# Side-chain replacements in a nanobody against TusA

The target is the sulfur carrier protein TusA from Escherichia coli O157:H7.

Target sequence: MTDLFSSPDHTLDALGLRCPEPVMMVRKTVRNMQPGETLLIIADDPATTRDIPGFCTFMEHELVAKETDGLPYRYLIRKGG

Starting nanobody, numbered sequentially along the chain: DVQLVESGGGLVQPGGSLRLSCAASGFVSSLNPMGWFRQAPGKEREFIGAILLRLGEIFYAVSVKGRFTISRDNSKNTLYLQMNSLRPEDTAVYYCAAGIGVMSRRADWYDYWGQGTLVTVSS

The two are predicted to dock like this:
Amino acid sequence: MTDLFSSPDHTLDALGLRCPEPVMMVRKTVRNMQPGETLLIIADDPATTRDIPGFCTFMEHELVAKETDGLPYRYLIRKGG
Amino acid sequence: DVQLVESGGGLVQPGGSLRLSCAASGFVSSLNPMGWFRQAPGKEREFIGAILLRLGEIFYAVSVKGRFTISRDNSKNTLYLQMNSLRPEDTAVYYCAAGIGVMSRRADWYDYWGQGTLVTVSS
Repeated sequence: MTDLFSSPDHTLDALGLRCPEPVMMVRKTVRNMQPGETLLIIADDPATTRDIPGFCTFMEHELVAKETDGLPYRYLIRKGG
Repeated sequence: DVQLVESGGGLVQPGGSLRLSCAASGFVSSLNPMGWFRQAPGKEREFIGAILLRLGEIFYAVSVKGRFTISRDNSKNTLYLQMNSLRPEDTAVYYCAAGIGVMSRRADWYDYWGQGTLVTVSS
């Protein structure tokens, strides 16, 4: 079993942040990444379960994996481009 | 202003151990993460590991996992790197680094750096 969450290029600590702040921080962070790099996002706002997948779709980034069954939520994304 | 000061470097034989310290001072309340990099002669700085201070979660480079341990002393704003089973290829200048909100394996994502402490592993 490959643990995709164990070797991200970057990790954003978004605990305690509430909509729209988590997605705003994700957008800012991804802007500074190079294409193909991965970002692990750690969050506890339920809005992120919709907002982060939506961000990936609109911005053409890959949602590689997510764990949202319990807190904290974890999302691994890969910058497109 | 934030200052990071490393200490504890020196000469050690292969298989030996060494503990590095990084003392943080100044406006330290915003620091997250803190971590360690190293730079061997002629090479780029290499990520060793970092701790997300709020979460307490620690990330290590594969090359050092199982041999190096990061810990901290909350009362003294001090980060430690315990290095065990040292090898000649661990010879490098070791740097403490700190960022604001994002942990990264890339050195150019960290805002604050110490002066470095030399570790030499040689028989």

All structures here are models, and every binding outcome is a prediction drawn from them rather than a measurement.

## Trial 1: Met103His

Met103, in the binder's CDR3, rests against target Thr11, and their backbones are hydrogen-bonded. With histidine here, computed binding goes down. The backbone bond survives, but the side-chain packing goes, as do salt bridges to target Asp13, Glu37 and Arg74. A polar ring probably suits this spot less well than a nonpolar chain.

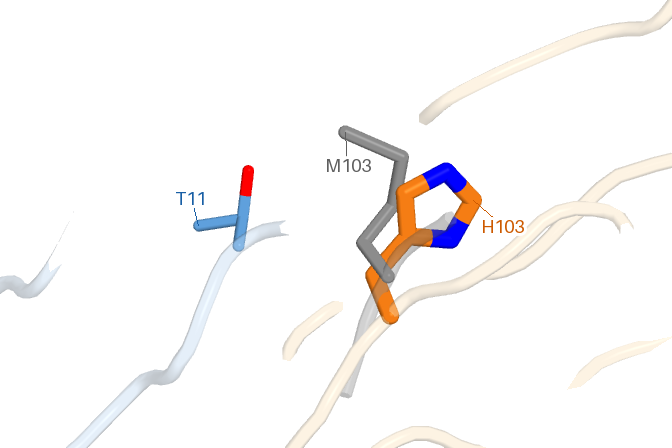
Met103His beside target Thr11, with the old side chain gray, the new one orange and target residues blue. Dashes in these pictures mark polar contacts in a single prediction; the text goes by what most predictions agree on, which may be fewer bonds.

## Trial 2: Glu57Leu

Glu57 in CDR2 forms a salt bridge with target Arg74. Leucine is predicted to stabilize the complex greatly, and this variant becomes the working design. Leu57 only grazes target Thr11 and Ile42, but binder Leu52 now meets Thr11 and binder Phe59 meets target Pro8. Removing the charge may let CDR2 settle against this fairly nonpolar surface, outweighing the lost bridge.

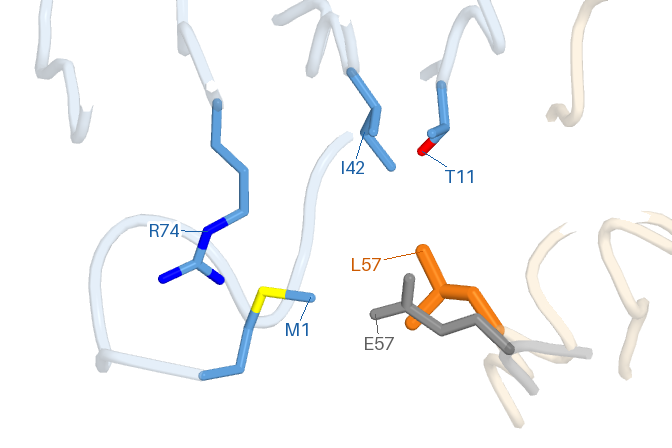
Glu57Leu with target Met1, Thr11, Ile42 and Arg74.

## Trial 3: Val102Thr

Val102 in CDR3 leans on Thr29, in a target helix. The threonine variant is expected to be a weaker binder. Thr102 merely brushes target His10, Thr11, Leu12 and Thr29. The two side chains are nearly the same shape, so the likely cost is a hydroxyl sitting where a methyl is preferred.

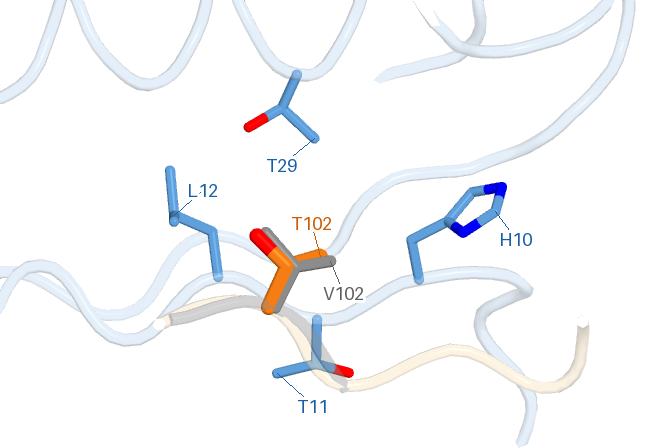
Val102Thr among target His10, Thr11, Leu12 and Thr29.

## Trial 4: Val28Ile

Val28 in CDR1 has no lasting contact with TusA. Isoleucine is predicted to destabilize the complex. It makes no steady contact either, yet binder Asn32 and Gly101 lose their hydrogen bonds to target Asp13. The effect seems indirect, perhaps through a shift of CDR1.

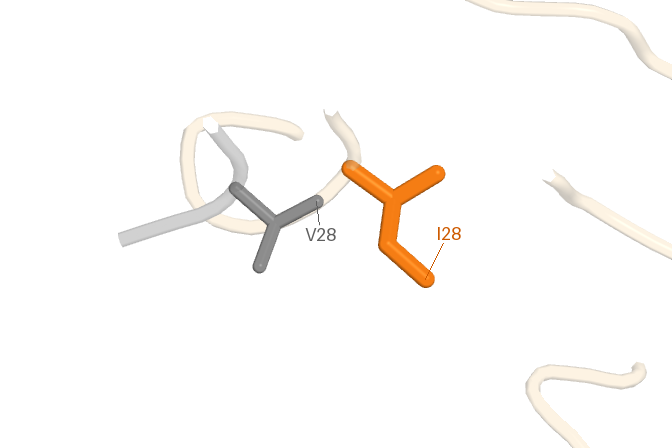
Val28Ile, with no target residue near enough to draw.

## Trial 5: Met103Glu

Binder Met103 meets target Thr11 through both backbone and side chain. Computed binding falls sharply with glutamate. Only the backbone bond remains, and the neighboring Val102 and Ser104 lose their packing against target Thr29 and His10. A carboxylate is probably unwelcome beside a stretch of TusA that already carries Asp9 and Asp13.

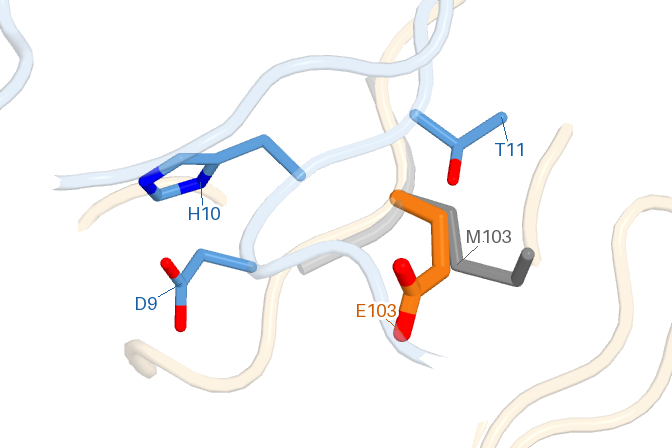
Met103Glu with target Asp9, His10 and Thr11.

## Trial 6: Arg105Phe

The backbone of Arg105 in CDR3 pairs with that of target Asp9. Phenylalanine is expected to make a much weaker binder. It lies against Asp9 without the hydrogen bond, while binder Ser104 loses its packing and binder Arg106 its salt bridge to target Glu37. An aromatic ring likely fits this acidic region poorly and displaces the loop.

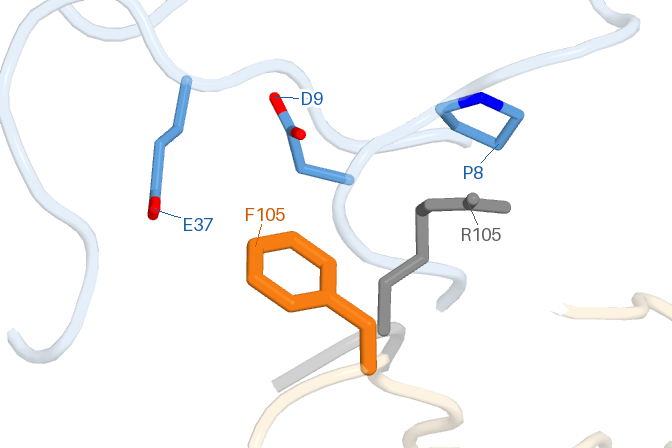
Arg105Phe with target Pro8, Asp9 and Glu37.

## Trial 7: Arg54Tyr

Arg54 in CDR2 makes a salt bridge to target Asp13 and a hydrogen bond to the backbone of target Leu15. Tyrosine lowers computed binding. It keeps neither interaction and only skims Asp13, which suggests that this charge pair is worth having.

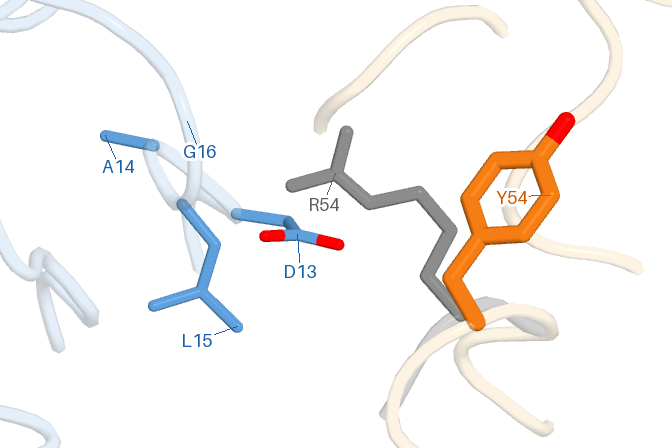
Arg54Tyr with target Asp13, Ala14, Leu15 and Gly16.

## Trial 8: Trp109Phe

Trp109 in CDR3 covers target His10, Thr29, Asn32 and Met33. With phenylalanine, computed binding is essentially unchanged, and the working design keeps tryptophan. The smaller ring retains all these partners except Thr29, so it apparently does most of the same job.

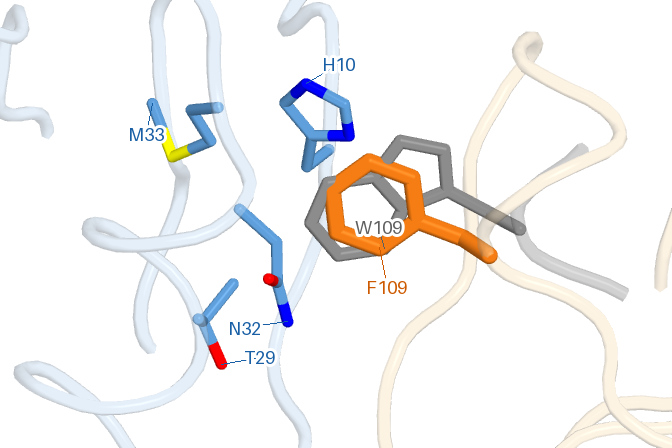
Trp109Phe against target His10, Thr29, Asn32 and Met33.

## Trial 9: Met103Leu

The methionine at binder position 103 lies against target Thr11, backbone bonded to backbone. Leucine is predicted to stabilize the complex and joins Glu57Leu in the working design. It keeps the backbone bond but loses the packing, so contacts do not explain the gain. Unlike histidine and glutamate it is nonpolar, and it may have less flexibility to give up than methionine.

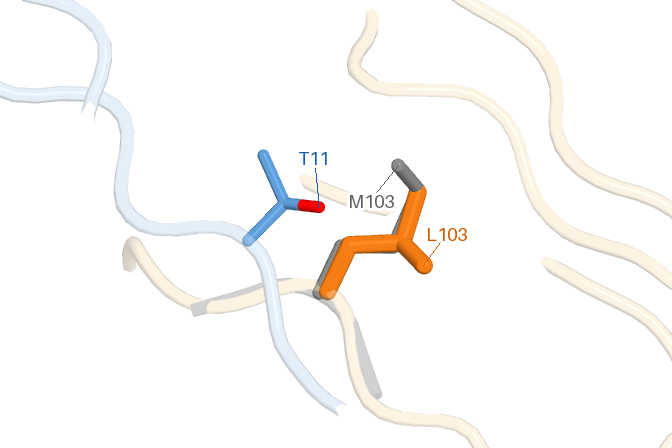
Met103Leu beside target Thr11.

## Trial 10: Ser104Ile

Ser104 in CDR3 sits against target His10 and hydrogen-bonds to it. Isoleucine is predicted to destabilize the complex severely. The nanobody can no longer be placed reliably, so there are no new contacts to interpret. Plausibly, a bulky group without a hydroxyl can neither fit here nor supply the bond.

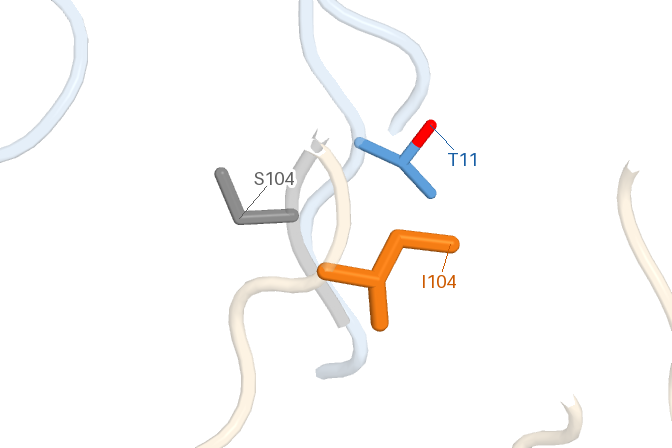
Ser104Ile near target Thr11, with the old binder laid onto the new pose.

## Trial 11: Val102Thr

Binder Val102, still touching target Thr29, is replaced again, now with Leu103 next door. Computed binding goes down. Threonine makes only glancing contacts, binder Gly101 loses its bond to target Asp13, and binder Ser104 its packing against target His10. The added polarity may loosen the surrounding stretch of CDR3.

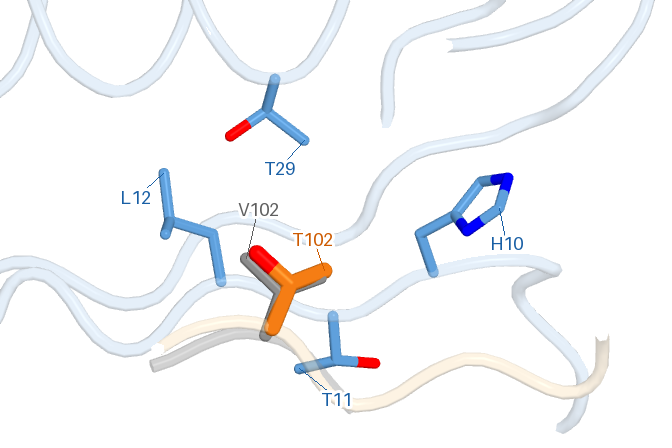
Val102Thr with target His10, Thr11, Leu12 and Thr29.

## Trial 12: Asn32Arg

The binder's Asn32, in CDR1, hydrogen-bonds to target Asp13. The arginine variant is expected to bind about equally well and is not carried forward. Despite its charge, Arg32 finds no steady partner. Some CDR3 contacts fade, while binder Val102 gains packing against target Thr11 and Leu12, which may compensate.

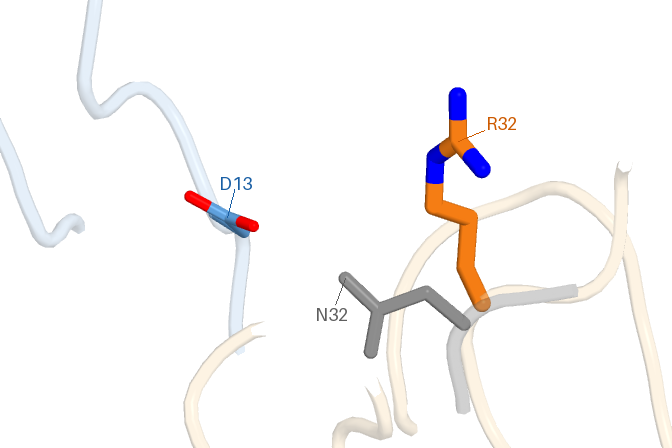
Asn32Arg near target Asp13.

## Trial 13: Leu55Trp

Leu55 in CDR2 sits on a hydrophobic patch formed by target Leu15 and Ile42. A weaker binder is expected with tryptophan. The ring keeps both partners and reaches target Pro72, but binder Leu52 loses its packing against target Thr11, and binder Arg105 its bond to target Pro8. The extra bulk probably pushes other parts of the interface apart.

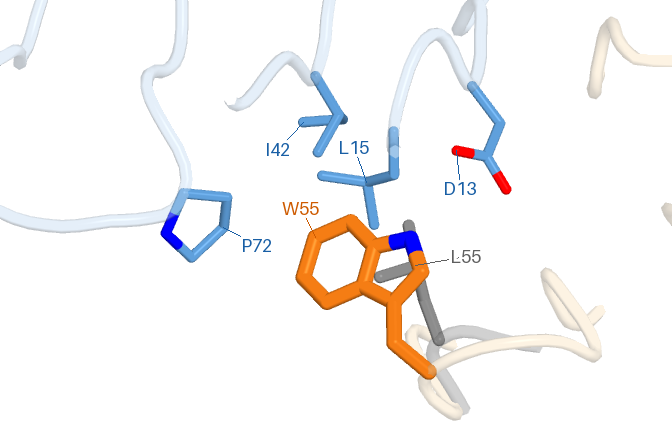
Leu55Trp with target Asp13, Leu15, Ile42 and Pro72.

## Trial 14: Asn32His

Histidine now replaces binder Asn32, a hydrogen-bond partner of target Asp13. Computed binding stays about level, and asparagine remains. His32 has no persistent contact, and binder Leu52, Gly101 and Ser104 lose interactions too. The contacts do not explain why this costs so little.

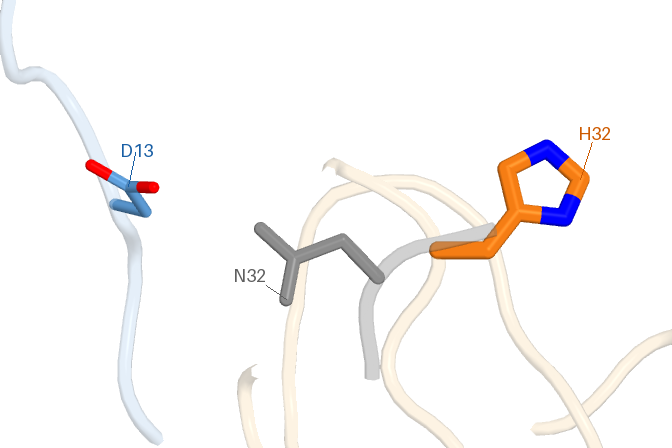
Asn32His near target Asp13.

## Trial 15: Gly101Tyr

Gly101 in CDR3 pairs its backbone with that of target Asp13. Tyrosine is predicted to leave stability much as it is, so the working design keeps glycine. The bond persists and the ring reaches target Met25. There appears to be room for a side chain, but little reward for this one.

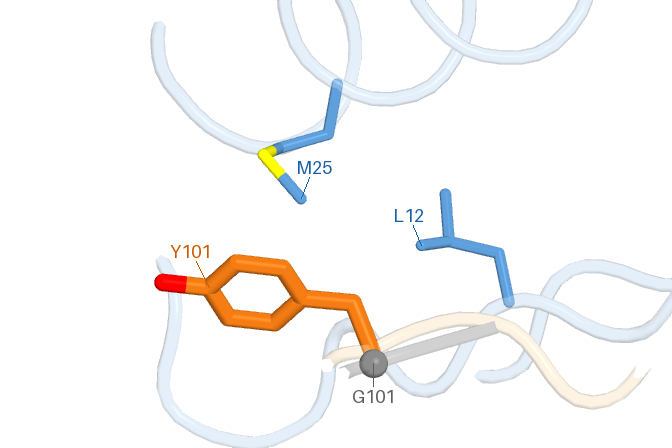
Gly101Tyr with target Leu12 and Met25.

## Trial 16: Phe59Val

Phe59 in CDR2 lies across target Ser6, Pro8 and Thr11. Valine is predicted to destabilize the complex. It holds none of these contacts, most likely because it is too short to span the gap that the ring fills.

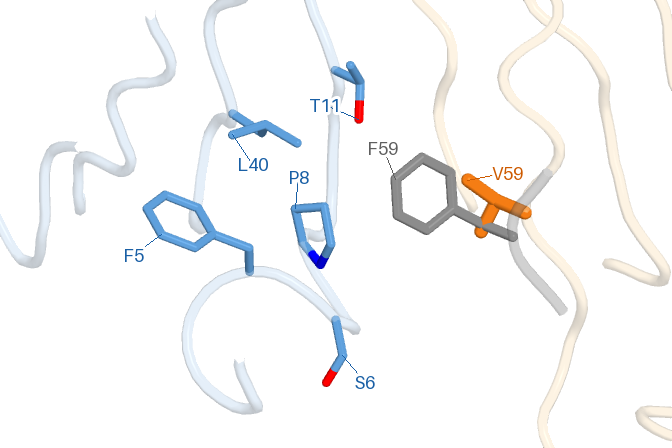
Phe59Val with target Phe5, Ser6, Pro8, Thr11 and Leu40.

## Trial 17: Leu55Ile

Binder Leu55, in contact with target Leu15 and Ile42, is exchanged for its isomer. Computed binding goes up slightly, and the working design takes on the replacement. Ile55 keeps only the packing against Ile42, so contacts do not account for the small gain. Taken with tryptophan, it suggests that fit matters more here than reach.

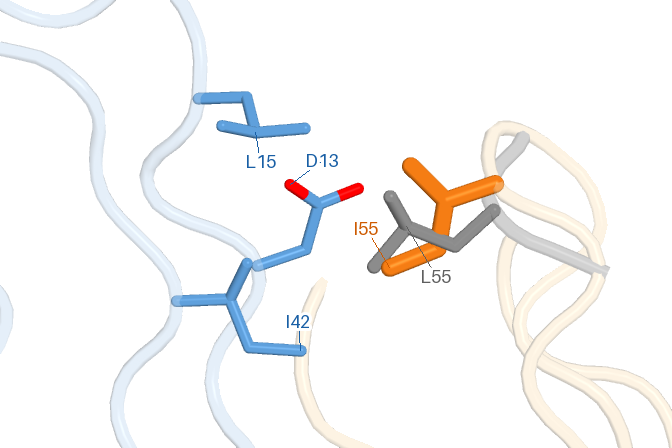
Leu55Ile with target Asp13, Leu15 and Ile42.

## Trial 18: Val102Thr

With Ile55 in place, threonine again replaces binder Val102 opposite target Thr29. The result is expected to be a weaker binder. Thr102 makes only light contact, and binder Ser104 loses its packing against target His10. The same outcome in three backgrounds points to a local preference for a nonpolar group.

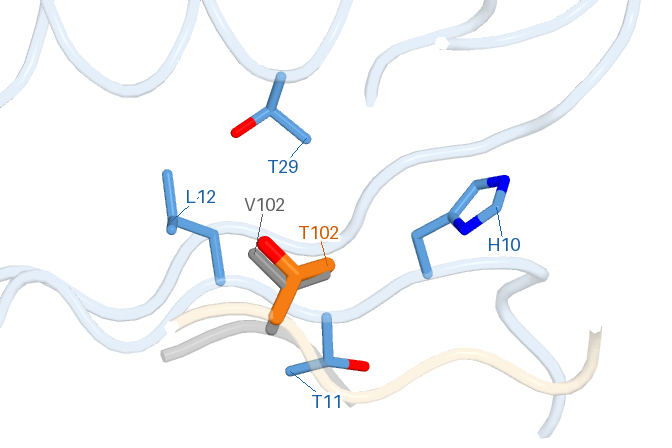
Val102Thr facing target His10, Thr11, Leu12 and Thr29.

## Trial 19: Ser104Lys

Lysine replaces binder Ser104, which nestles against target His10 and bonds to it. Computed binding drops steeply. As with isoleucine, no dependable arrangement of the complex emerges. Since a charged and a hydrophobic residue fare alike, added size or the missing hydroxyl is the probable cause.

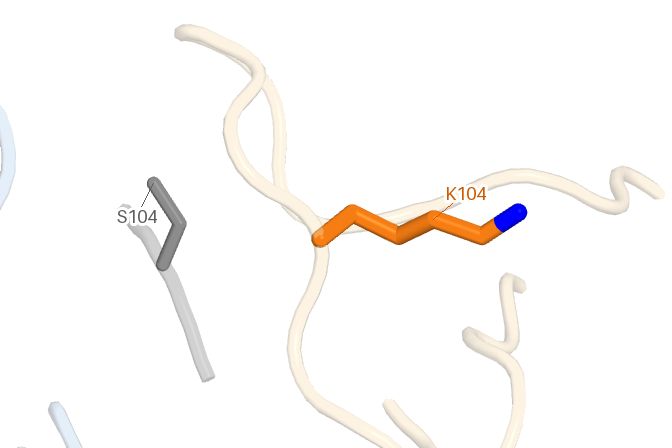
Ser104Lys, with the old binder laid onto the new pose and no target residue near enough to draw.

## The final design

The best design of the run is Leu55Ile+Glu57Leu+Met103Leu. It is expected to be a far stronger binder than the starting nanobody, and its interface is modeled with confidence.

Final sequence: DVQLVESGGGLVQPGGSLRLSCAASGFVSSLNPMGWFRQAPGKEREFIGAILLRIGLIFYAVSVKGRFTISRDNSKNTLYLQMNSLRPEDTAVYYCAAGIGVLSRRADWYDYWGQGTLVTVSS

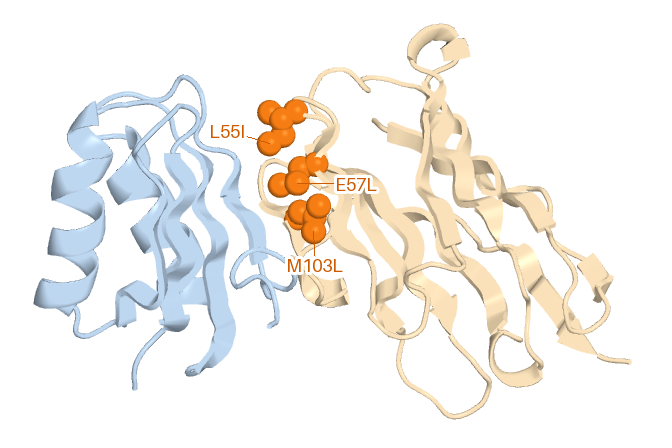
The final complex, with TusA pale blue, the nanobody pale orange and the side chains of Leu55Ile+Glu57Leu+Met103Leu as orange spheres.

## What TusA wants from a binder

The predictions favor a CDR3 that runs along a target strand and the loop leading into it, with binder positions 101, 103 and 105 bonded backbone to backbone with target Asp13, Thr11 and Asp9. Along this stretch they prefer nonpolar valine at 102, leucine at 103, a small hydrogen-bonding serine at 104 and arginine at 105. Binder Arg106 pairs with target Glu37 but is untested, and either tryptophan or phenylalanine at 109 serves against the target helix.

In CDR2, the predictions favor Arg54 opposite target Asp13, a compact aliphatic residue at 55, leucine over glutamate at 57, and the reach of a phenylalanine ring at 59. Binder positions 32 and 101 tolerate the replacements tried, without benefit.

The largest predicted penalties come from bulk at binder position 104, negative charge at 103 and phenylalanine at 105. The models also argue against Ile28, Tyr54, Trp55, Val59, Thr102 and His103 in the binder. Extra contacts alone are a poor guide: the predictions favor modestly sized nonpolar replacements that leave the backbone pairing intact.